Antibody variants against a Pseudonocardia sigma factor

The surface this antibody Fv covers on its target, a sigma factor from Pseudonocardia sp., is mostly helical. It combines a patch of aliphatic and aromatic side chains with several positively charged arginines. Every structure and outcome described here is a computational prediction, and none was measured at the bench.

Target sequence: MTETRDEEFDAYLAAAIRGDRVAVDFILRTTGPLVVRYCRARLGRTERTFASADDVAQEVCMAVLTALSSYRDQGRGFLAFVYGIAAHKVIDAHRAAGRHRSEPVPAV

Starting design: VH: EVQLVQSGAEVKKPGSSVKVSCKASGGSIIDEEISWVRQAPGQGLEWMGAILPVFGYTNYAQKFQGRVTITADESTSTAYMELSSLRSEDTAVYYCARESPSSQYLDYWGQGTLVTVSS VL: NFMLTQPHSVSESPGKTVTISCTRSSGSITSSDVQWYQQRPGSAPTTVIYENNKRPSGVPDRFSGSIDSSSNSASLTISGLKTEDEADYYCQSYEIDAFYAIFGGGTKLTVL

Modelled complex:
């Protein structure tokens, strides 16, 4: 392939938005490691004993998959979209750990 | 405990560039979300942009798009903000600040770096 | 983008209560959480309220935050004012689905 990595990613993203299963798999395989690293850095550092960092990363990837067909670039790119989901899930996980004593998790 | 230590004050001429550093201690900058916020004399806080190194992602305020570049260096645990084509209106204190890992607010701030742009 | 509008200055006597408003220009104030920062002259800002009404550890409970959907605004209330509360106060919120921070213009609090 003679295309750059960024051009290849954008082509797969467009196909994934249309529902191409091979393209969806490519997008998740490409972004998944970033999500895992983020979740481990944010949750493993403060909540070390939890396998929850990897569980939260899985939740992020599923949420990305679910929302992918409705994704529209607002000028910030796809990684900003992935980050938005990841950040909300990590914050919810921190709130759940601190709140396991009483309160429901706020809607995102 | 995370501390953010910024580079020292600078005096610059119009049309030049400045690069302010923000070194994290007590953790790795690569795992942090770092925002840059400036404050002109007697004025309010103005968000310039942020970096999320683990995602390889930057976001810039529209006002600074094209003039600001934010980077991070994992090996030195340091974030950088570079502002080009300086004007006298860019005279300000420049802060780095991190996003809280448990909520969305800026929980630790650097001490600030005064950049003076004068002819 | 939206703007957050604050009064330029407020003043009140020690022991009294002051409220600083923060009005959002477009979209709902409830679309994302509101933070409040205190800044003393020559110092970096510090957080006094996050998630609309929560206080970081070490912030006295005389600092409180609230949201009023009908006026599309947030408020910082400081009761039992002390001279040490004299500072600039900034509200801040994020654009929906982004880490794009928007600050209010700031309010200078004078304690007479």
């Amino acid at each position: 392939m003679t295309e750059t990595r960024d051009e290849e990613f954008d082509a797969y993203l467009a196909a994934a938005i249309r529902g191409d299963r091979v393209a969806v798999d490519f997008i998740l395989r490409t972004t998944g490691p970033l999500v895992v690293r983020y979740c481990r850095a944010r949750l493993g550092r403060t909540e070390r004993t939890f396998a929850s960092a990897d569980d939260v990363a899985q939740e992020v990837c599923m949420a990305v998959l679910t929302a992918l067909s409705s994704y529209r670039d607002q000028g910030r790119g796809f990684l900003a979209f992935v980050y938005g989901i990841a950040a909300h899930k990590v914050i919810d996980a921190h709130r759940a750990a601190g709140r396991h004593r009483s309160e429901p998790v706020p809607a995102v | 405990e995370v501390q953010l230590v910024q580079s020292g004050a600078e005096v610059k001429k119009p049309g030049s560039s400045v690069k302010v550093s923000c070194k994290a201690s007590g953790g790795s900058i690569i795992d942090e979300e770092i925002s840059w916020v400036r404050q002109a004399p007697g004025q309010g806080l103005e968000w310039m942009g942020a970096i999320l190194p683990v995602f390889g992602y930057t976001n810039y305020a529209q006002k600074f798009q094209g003039r600001v570049t934010i980077t991070a260096d994992e090996s030195t645990s340091t974030a950088y903000m570079e502002l080009s084509s300086l004007r006298s209106e860019d005279t300000a204190v420049y802060y780095c600040a991190r996003e809280s890992p448990s909520s969305q607010y800026l929980d630790y701030w650097g001490q600030g770096t005064l950049v003076t742009v004068s002819s | 983008n939206f703007m957050l509008t604050q009064p330029h200055s407020v003043s009140e006597s020690p022991g009294k209560t002051v409220t600083i408003s923060c009005t959002r220009s477009s979209g709902s104030i409830t679309s994302s959480d509101v933070q409040w920062y205190q800044q003393r002259p020559g110092s970096a800002p510090t957080t006094v309220i996050y998630e609309n009404n929560k206080r970081p550890s070490g912030v006295p409970d005389r600092f409180s935050g609230s949201i009023d959907s009908s006026s599309n605004s947030a408020s910082l209330t400081i009761s039992g004012l002390k001279t040490e509360d004299e500072a600039d106060y900034y509200c801040q919120s994020y654009e929906i689905d982004a880490f794009y921070a928007i600050f209010g213009g700031g309010t200078k609090l004078t304690v007479l």

Numbering is sequential along each chain and follows no antibody scheme. Binder residues are marked VH or VL, and unmarked residues belong to the target. Each mutant is built on the running best, initially the starting design, and compared with it.

The mutation VH F55P, in CDR-H2, is expected to hurt. The original phenylalanine lies against L34, V35, Y38, V82 and Y83, a hydrophobic cluster well suited to an aromatic ring. With proline, the antibody cannot be placed reliably on the target. Proline removes the ring and constrains the backbone, and either change could be responsible. The starting design remains the running best.

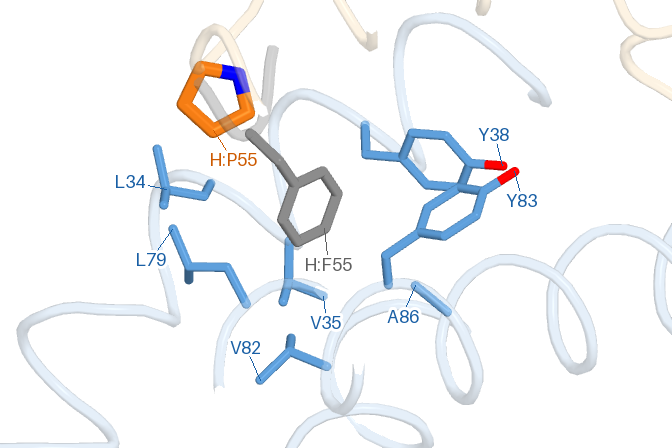
VH F55P is overlaid on the earlier pose, with the old side chain gray, the new one orange, and target residues including L34, Y38 and Y83 blue. Only one of the repeated predictions is pictured each time, with dashes for its possible hydrogen bonds; some don't hold up in repeat predictions, and the text doesn't count them.

With VL D97W, in CDR-L3, predicted affinity is essentially unchanged. The aspartate only grazes R76 and H88, and the tryptophan only grazes I85. Such indifference to size and charge suggests a position on the fringe of the interface. The mutation is not kept.

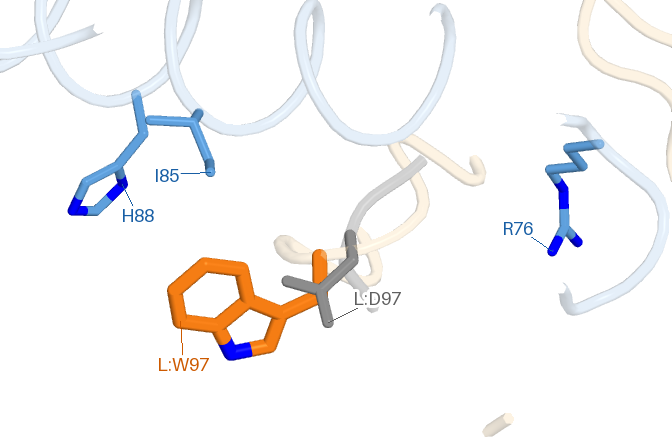
VL D97W is shown with target R76, I85 and H88.

VH P101Y, in CDR-H3, gives much higher predicted affinity and becomes the running best. Both proline and tyrosine rest against R42 and make a backbone hydrogen bond to H94, while elsewhere VH V54 gains contact with L34. An aromatic ring can pair favorably with arginine, and replacing proline may let the loop relax, but the contacts alone do not explain so large a gain.

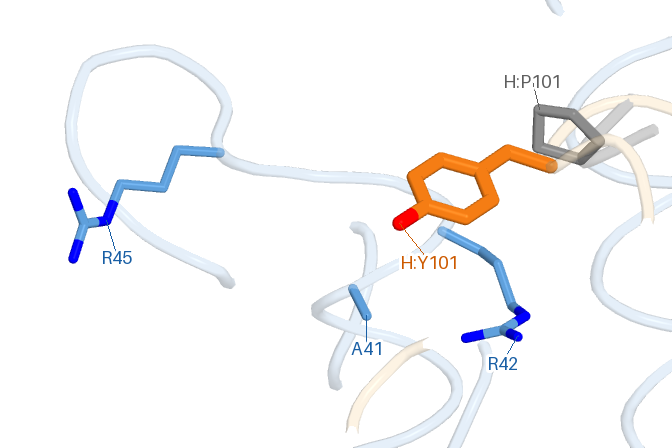
VH P101Y is shown with target A41, R42 and R45.

Together, VH E99L in CDR-H3 and VL A98L in CDR-L3 are expected to help, and both are carried forward. Neither original residue has a steady target contact. Afterward VH L99 brushes Y83, VL L98 still has no steady partner, and VH Y101 adds contact with A41. The benefit may be indirect, through the way the loops settle, and cannot be assigned to either mutation alone.

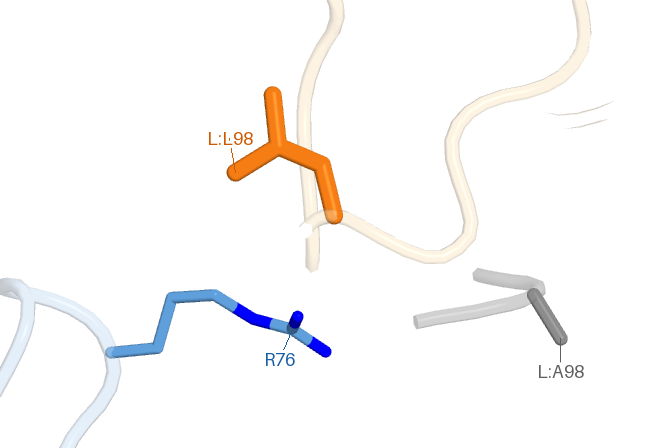
VL A98L is shown near target R76, with the old binder overlaid on the new pose.

For VH V54Q with VL D33W, predicted affinity is much lower. In the running best, the CDR-H2 valine touches L34 and R37, and the CDR-L1 aspartate forms a salt bridge with R95. The mutant has no dependable bound arrangement. It puts a polar amide at a partly hydrophobic contact and replaces a paired charge with a bulky ring, so either mutation could do the damage. Neither is retained.

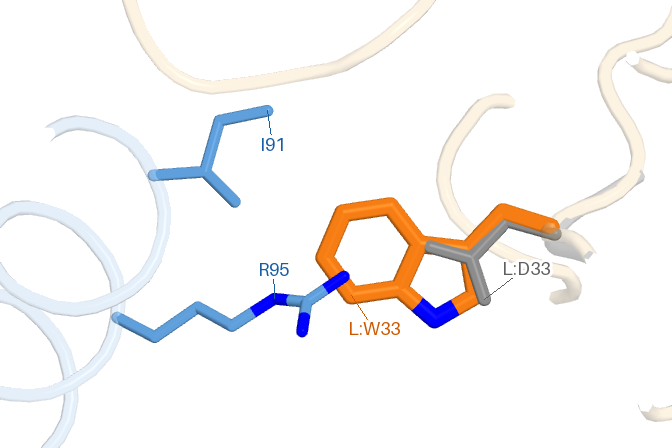
VL D33W is overlaid on the earlier pose beside target I91 and R95.

Combining VH L52V with VL L98F makes predicted affinity higher, and this mutant becomes the running best. In CDR-H2, the shorter valine keeps the leucine's contact with Y83 but gives up Y38. In CDR-L3, phenylalanine reaches H88, where leucine had no steady contact. Packing between the two rings is a plausible source of the gain, although the mutations are not tested separately.

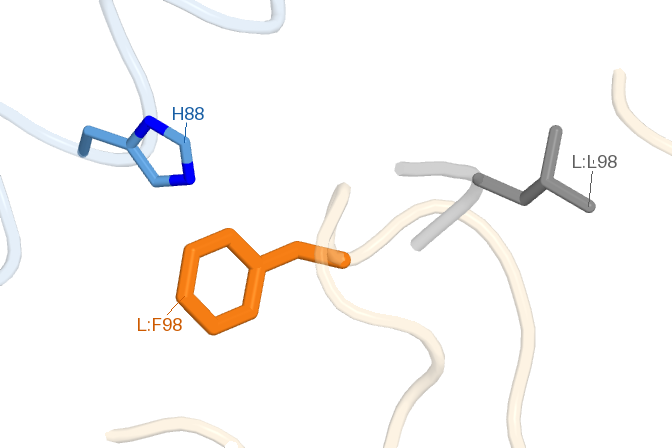
VL L98F is shown with target H88, with the old binder overlaid on the new pose.

VH F55Y is expected to hurt greatly and is discarded. Tyrosine adds only a hydroxyl to the ring lodged among L34, V35, Y38, V82 and Y83, yet the modelled complex becomes uncertain. The likely explanation is that this hydrophobic cluster has little room for the extra group, or no partner to offset the cost of burying it.

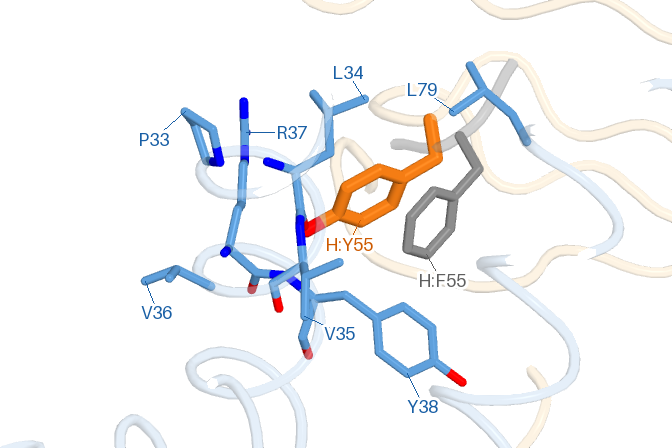
VH F55Y is overlaid on the earlier pose near target L34, V35, Y38 and L79.

The pair VH E33D and VH Y101P leaves predicted affinity about level, so the running best stands. In CDR-H1, aspartate preserves the glutamate's hydrogen bond to Y83 and adds a salt bridge with R42. Proline still touches R42 but loses the tyrosine's contact with A41 and the backbone hydrogen bond to H94. Elsewhere, VL Y100 meets R76. Since tyrosine was strongly favored over proline earlier, the aspartate may be offsetting a loss, though it is not tested alone.

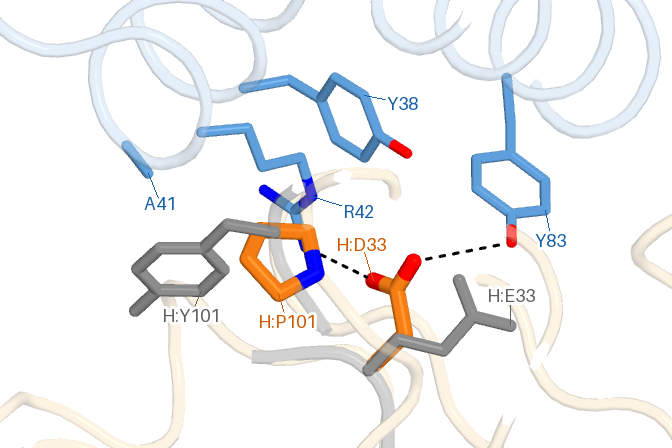
VH E33D and VH Y101P are shown with target Y38, A41, R42 and Y83.

Predicted affinity is far lower for VH D31Q, in CDR-H1, and the mutation is dropped. The aspartate forms a salt bridge with R37, sits against A41 and makes a backbone hydrogen bond to R42. Neutral glutamine merely skims A41, R42 and A107, and the antibody shifts. VH I30 and the framework residue VH E74 both lose R37, and VH V54 loses L34. New contacts with Y38 and R76 apparently fail to compensate, suggesting that the aspartate helps position its neighbors.

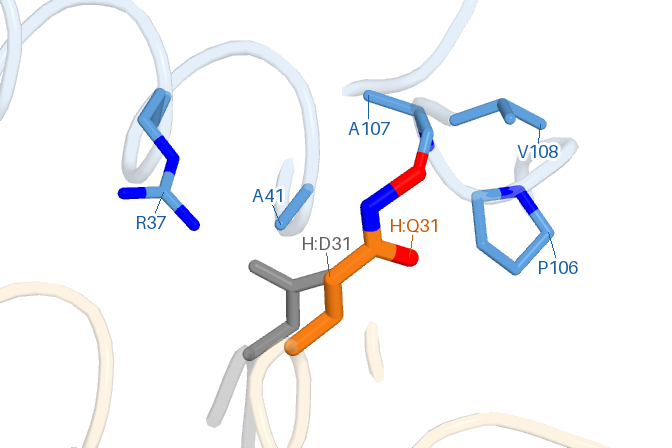
VH D31Q is shown with target residues including R37, A41 and A107.

At the same position, VH D31G is expected to hurt, so aspartate stays. Glycine makes only glancing contact with Y38, A41 and R42, and both VH I30 and VH V54 lose R37. VH V54 gains Y38 and VH S100 gains a backbone hydrogen bond to R42, but VH R98 comes near the similarly charged R45. Both replacements forfeit the salt bridge to R37, which probably explains their shared direction. The shift seen with glutamine may account for its larger penalty.

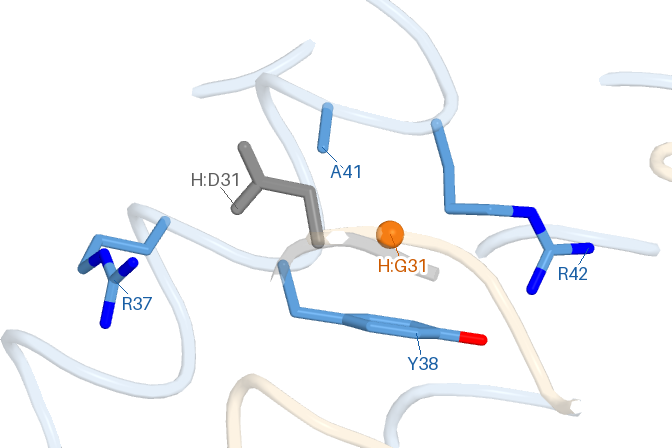
VH D31G is shown with target R37, Y38, A41 and R42.

The mutant carrying VH F55V and VL D33S has much lower predicted affinity and is set aside. Valine removes the ring from the cluster around Y38 and Y83, while serine removes the charge that pairs with R95. No trustworthy placement emerges, so new contacts cannot be read, and this mutant does not separate the two losses.

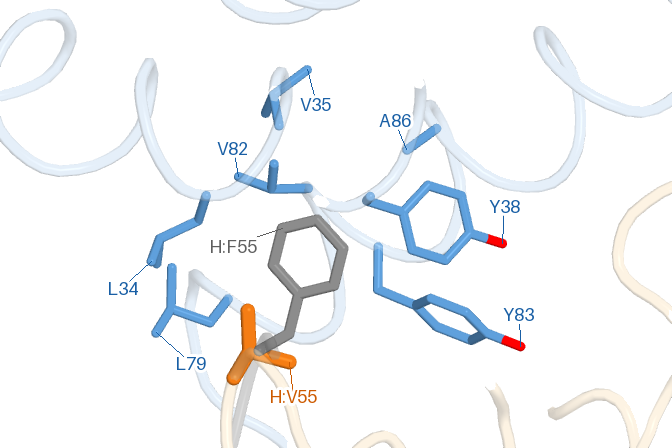
VH F55V is overlaid on the earlier pose near target L34, Y38, V82 and Y83.

Making VH Y101K and VH Q104F together in CDR-H3 is expected to hurt. Lysine keeps the backbone hydrogen bond to H94, packs against that residue and adds a backbone hydrogen bond to R42, but also brings a positive charge close to the arginine. Phenylalanine reaches A87, H88 and I91, where glutamine had no steady partner. Meanwhile VH S100 gains a backbone hydrogen bond to R42 and VH D31 loses its own. Charge repulsion or the missing tyrosine ring may outweigh the added packing. Neither mutation is carried forward.

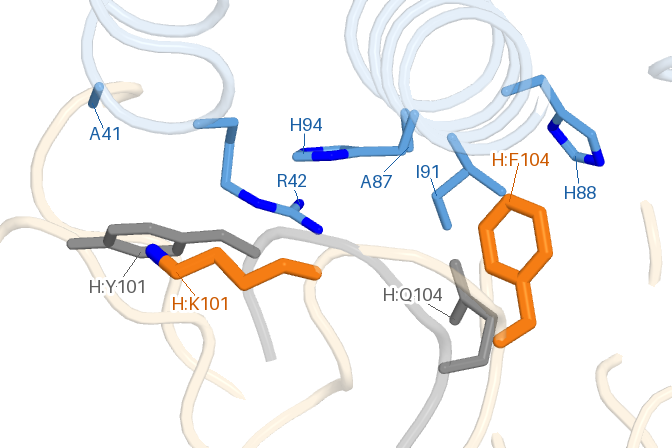
VH Y101K and VH Q104F are shown with target residues including R42, H88, I91 and H94.

When VH Y101P accompanies VL F99Y, predicted affinity is lower, and the running best is unchanged. Proline retains R42 and the backbone hydrogen bond to H94 but trades A41 for T46. In CDR-L3, the phenylalanine lies against R76, Y83 and G84, whereas tyrosine scarcely reaches G84. The antibody shifts, bringing VH V52 and VH V54 against Y38, and VH L99 gains a backbone hydrogen bond to R42 as VH D31 loses one. Lost aromatic packing at either mutated site could contribute.

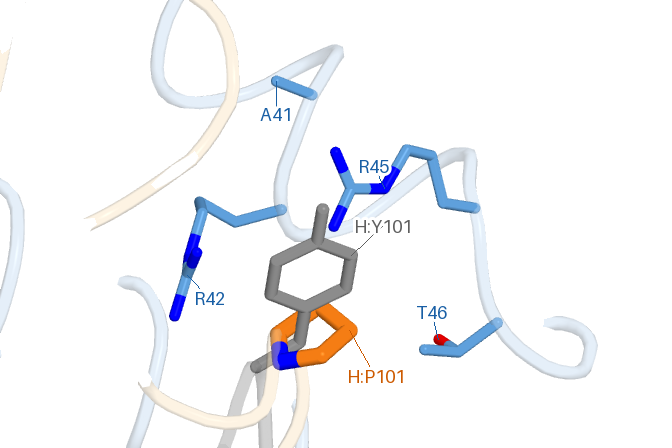
VH Y101P is shown with target A41, R42, R45 and T46.

VH E33I yields lower predicted affinity and is not kept. Isoleucine touches Y38, R42 and Y83, but its side chain cannot make the glutamate's hydrogen bond to Y83. VH V52 also gains Y38, and VH L99 and VH S100 gain backbone hydrogen bonds to R42. An acidic hydrogen bond acceptor near this tyrosine and arginine seems to be worth more than the extra contacts.

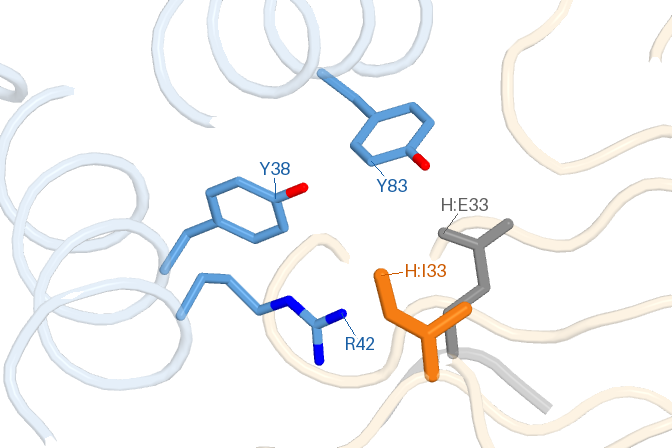
VH E33I is shown with target Y38, R42 and Y83.

On its own, VH F55V is expected to hurt severely, and phenylalanine is retained. The antibody again has no reliable placement. Valine is hydrophobic but probably too short to span L34, V35, Y38, V82 and Y83. Because it suffices for a large loss, its earlier pairing with VL D33S says little about the serine.

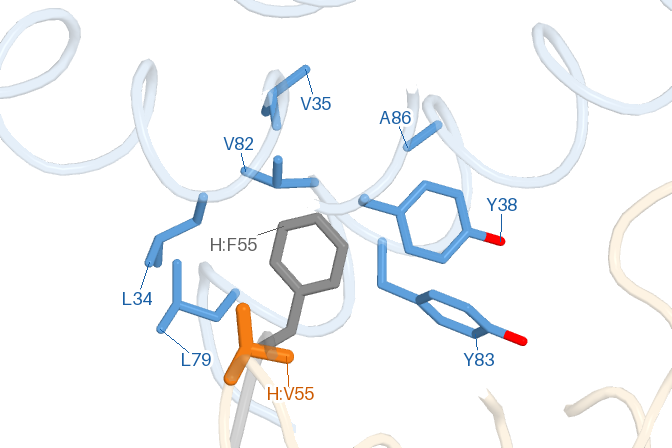
VH F55V is overlaid on the earlier pose near target V35, Y38, L79 and Y83.

With VH E33Y and VH F55L, predicted affinity is far lower, and neither mutation is adopted. A bulky tyrosine replaces the glutamate that hydrogen bonds to Y83, while leucine replaces the flat ring in the hydrophobic cluster. The resulting complex is too uncertain to interpret. Single mutations elsewhere in the series make both positions suspects, so leucine alone cannot be blamed.

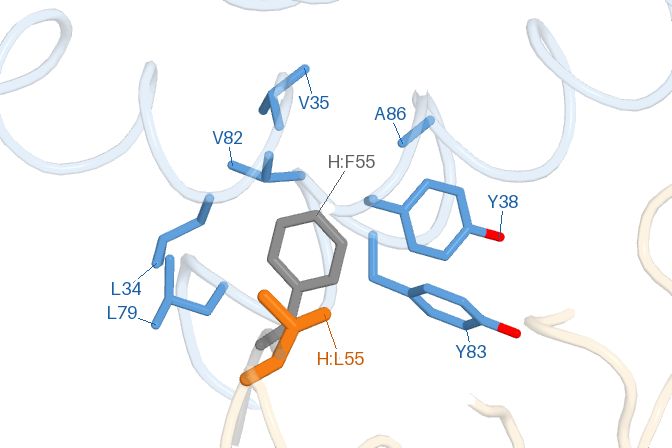
VH F55L is overlaid on the earlier pose near target L34, Y38, V82 and Y83.

The best design overall differs from the start by VH L52V, VH E99L, VH P101Y and VL A98F, and its predicted affinity is much higher. Its interface is modelled with confidence, although whether it really binds is unknown.

Final design: VH: EVQLVQSGAEVKKPGSSVKVSCKASGGSIIDEEISWVRQAPGQGLEWMGAIVPVFGYTNYAQKFQGRVTITADESTSTAYMELSSLRSEDTAVYYCARLSYSSQYLDYWGQGTLVTVSS VL: NFMLTQPHSVSESPGKTVTISCTRSSGSITSSDVQWYQQRPGSAPTTVIYENNKRPSGVPDRFSGSIDSSSNSASLTISGLKTEDEADYYCQSYEIDFFYAIFGGGTKLTVL

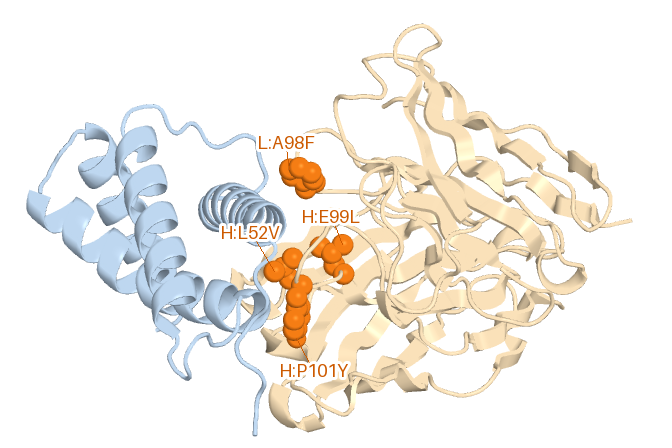
The whole final complex is shown with the target pale blue, the binder pale orange and the side chains that differ from the start as orange spheres.

Against this target, the predictions favor phenylalanine at VH 55, filling the cluster of L34, V35, Y38, V82 and Y83. Around it they favor aspartate at VH 31 to pair with R37, an acidic residue at VH 33 to hydrogen bond to Y83, and tyrosine at VH 101 against A41 and R42. With support only from paired mutations, they also favor VL F98 against H88, VL F99 against R76, Y83 and G84, and VL D33 opposite R95. They argue against shrinking or hydroxylating the VH 55 ring, removing the charge at VH 31 or VH 33 and, less certainly, placing a positive side chain beside R42. Added contacts tend not to pay when they displace one of these chemical matches.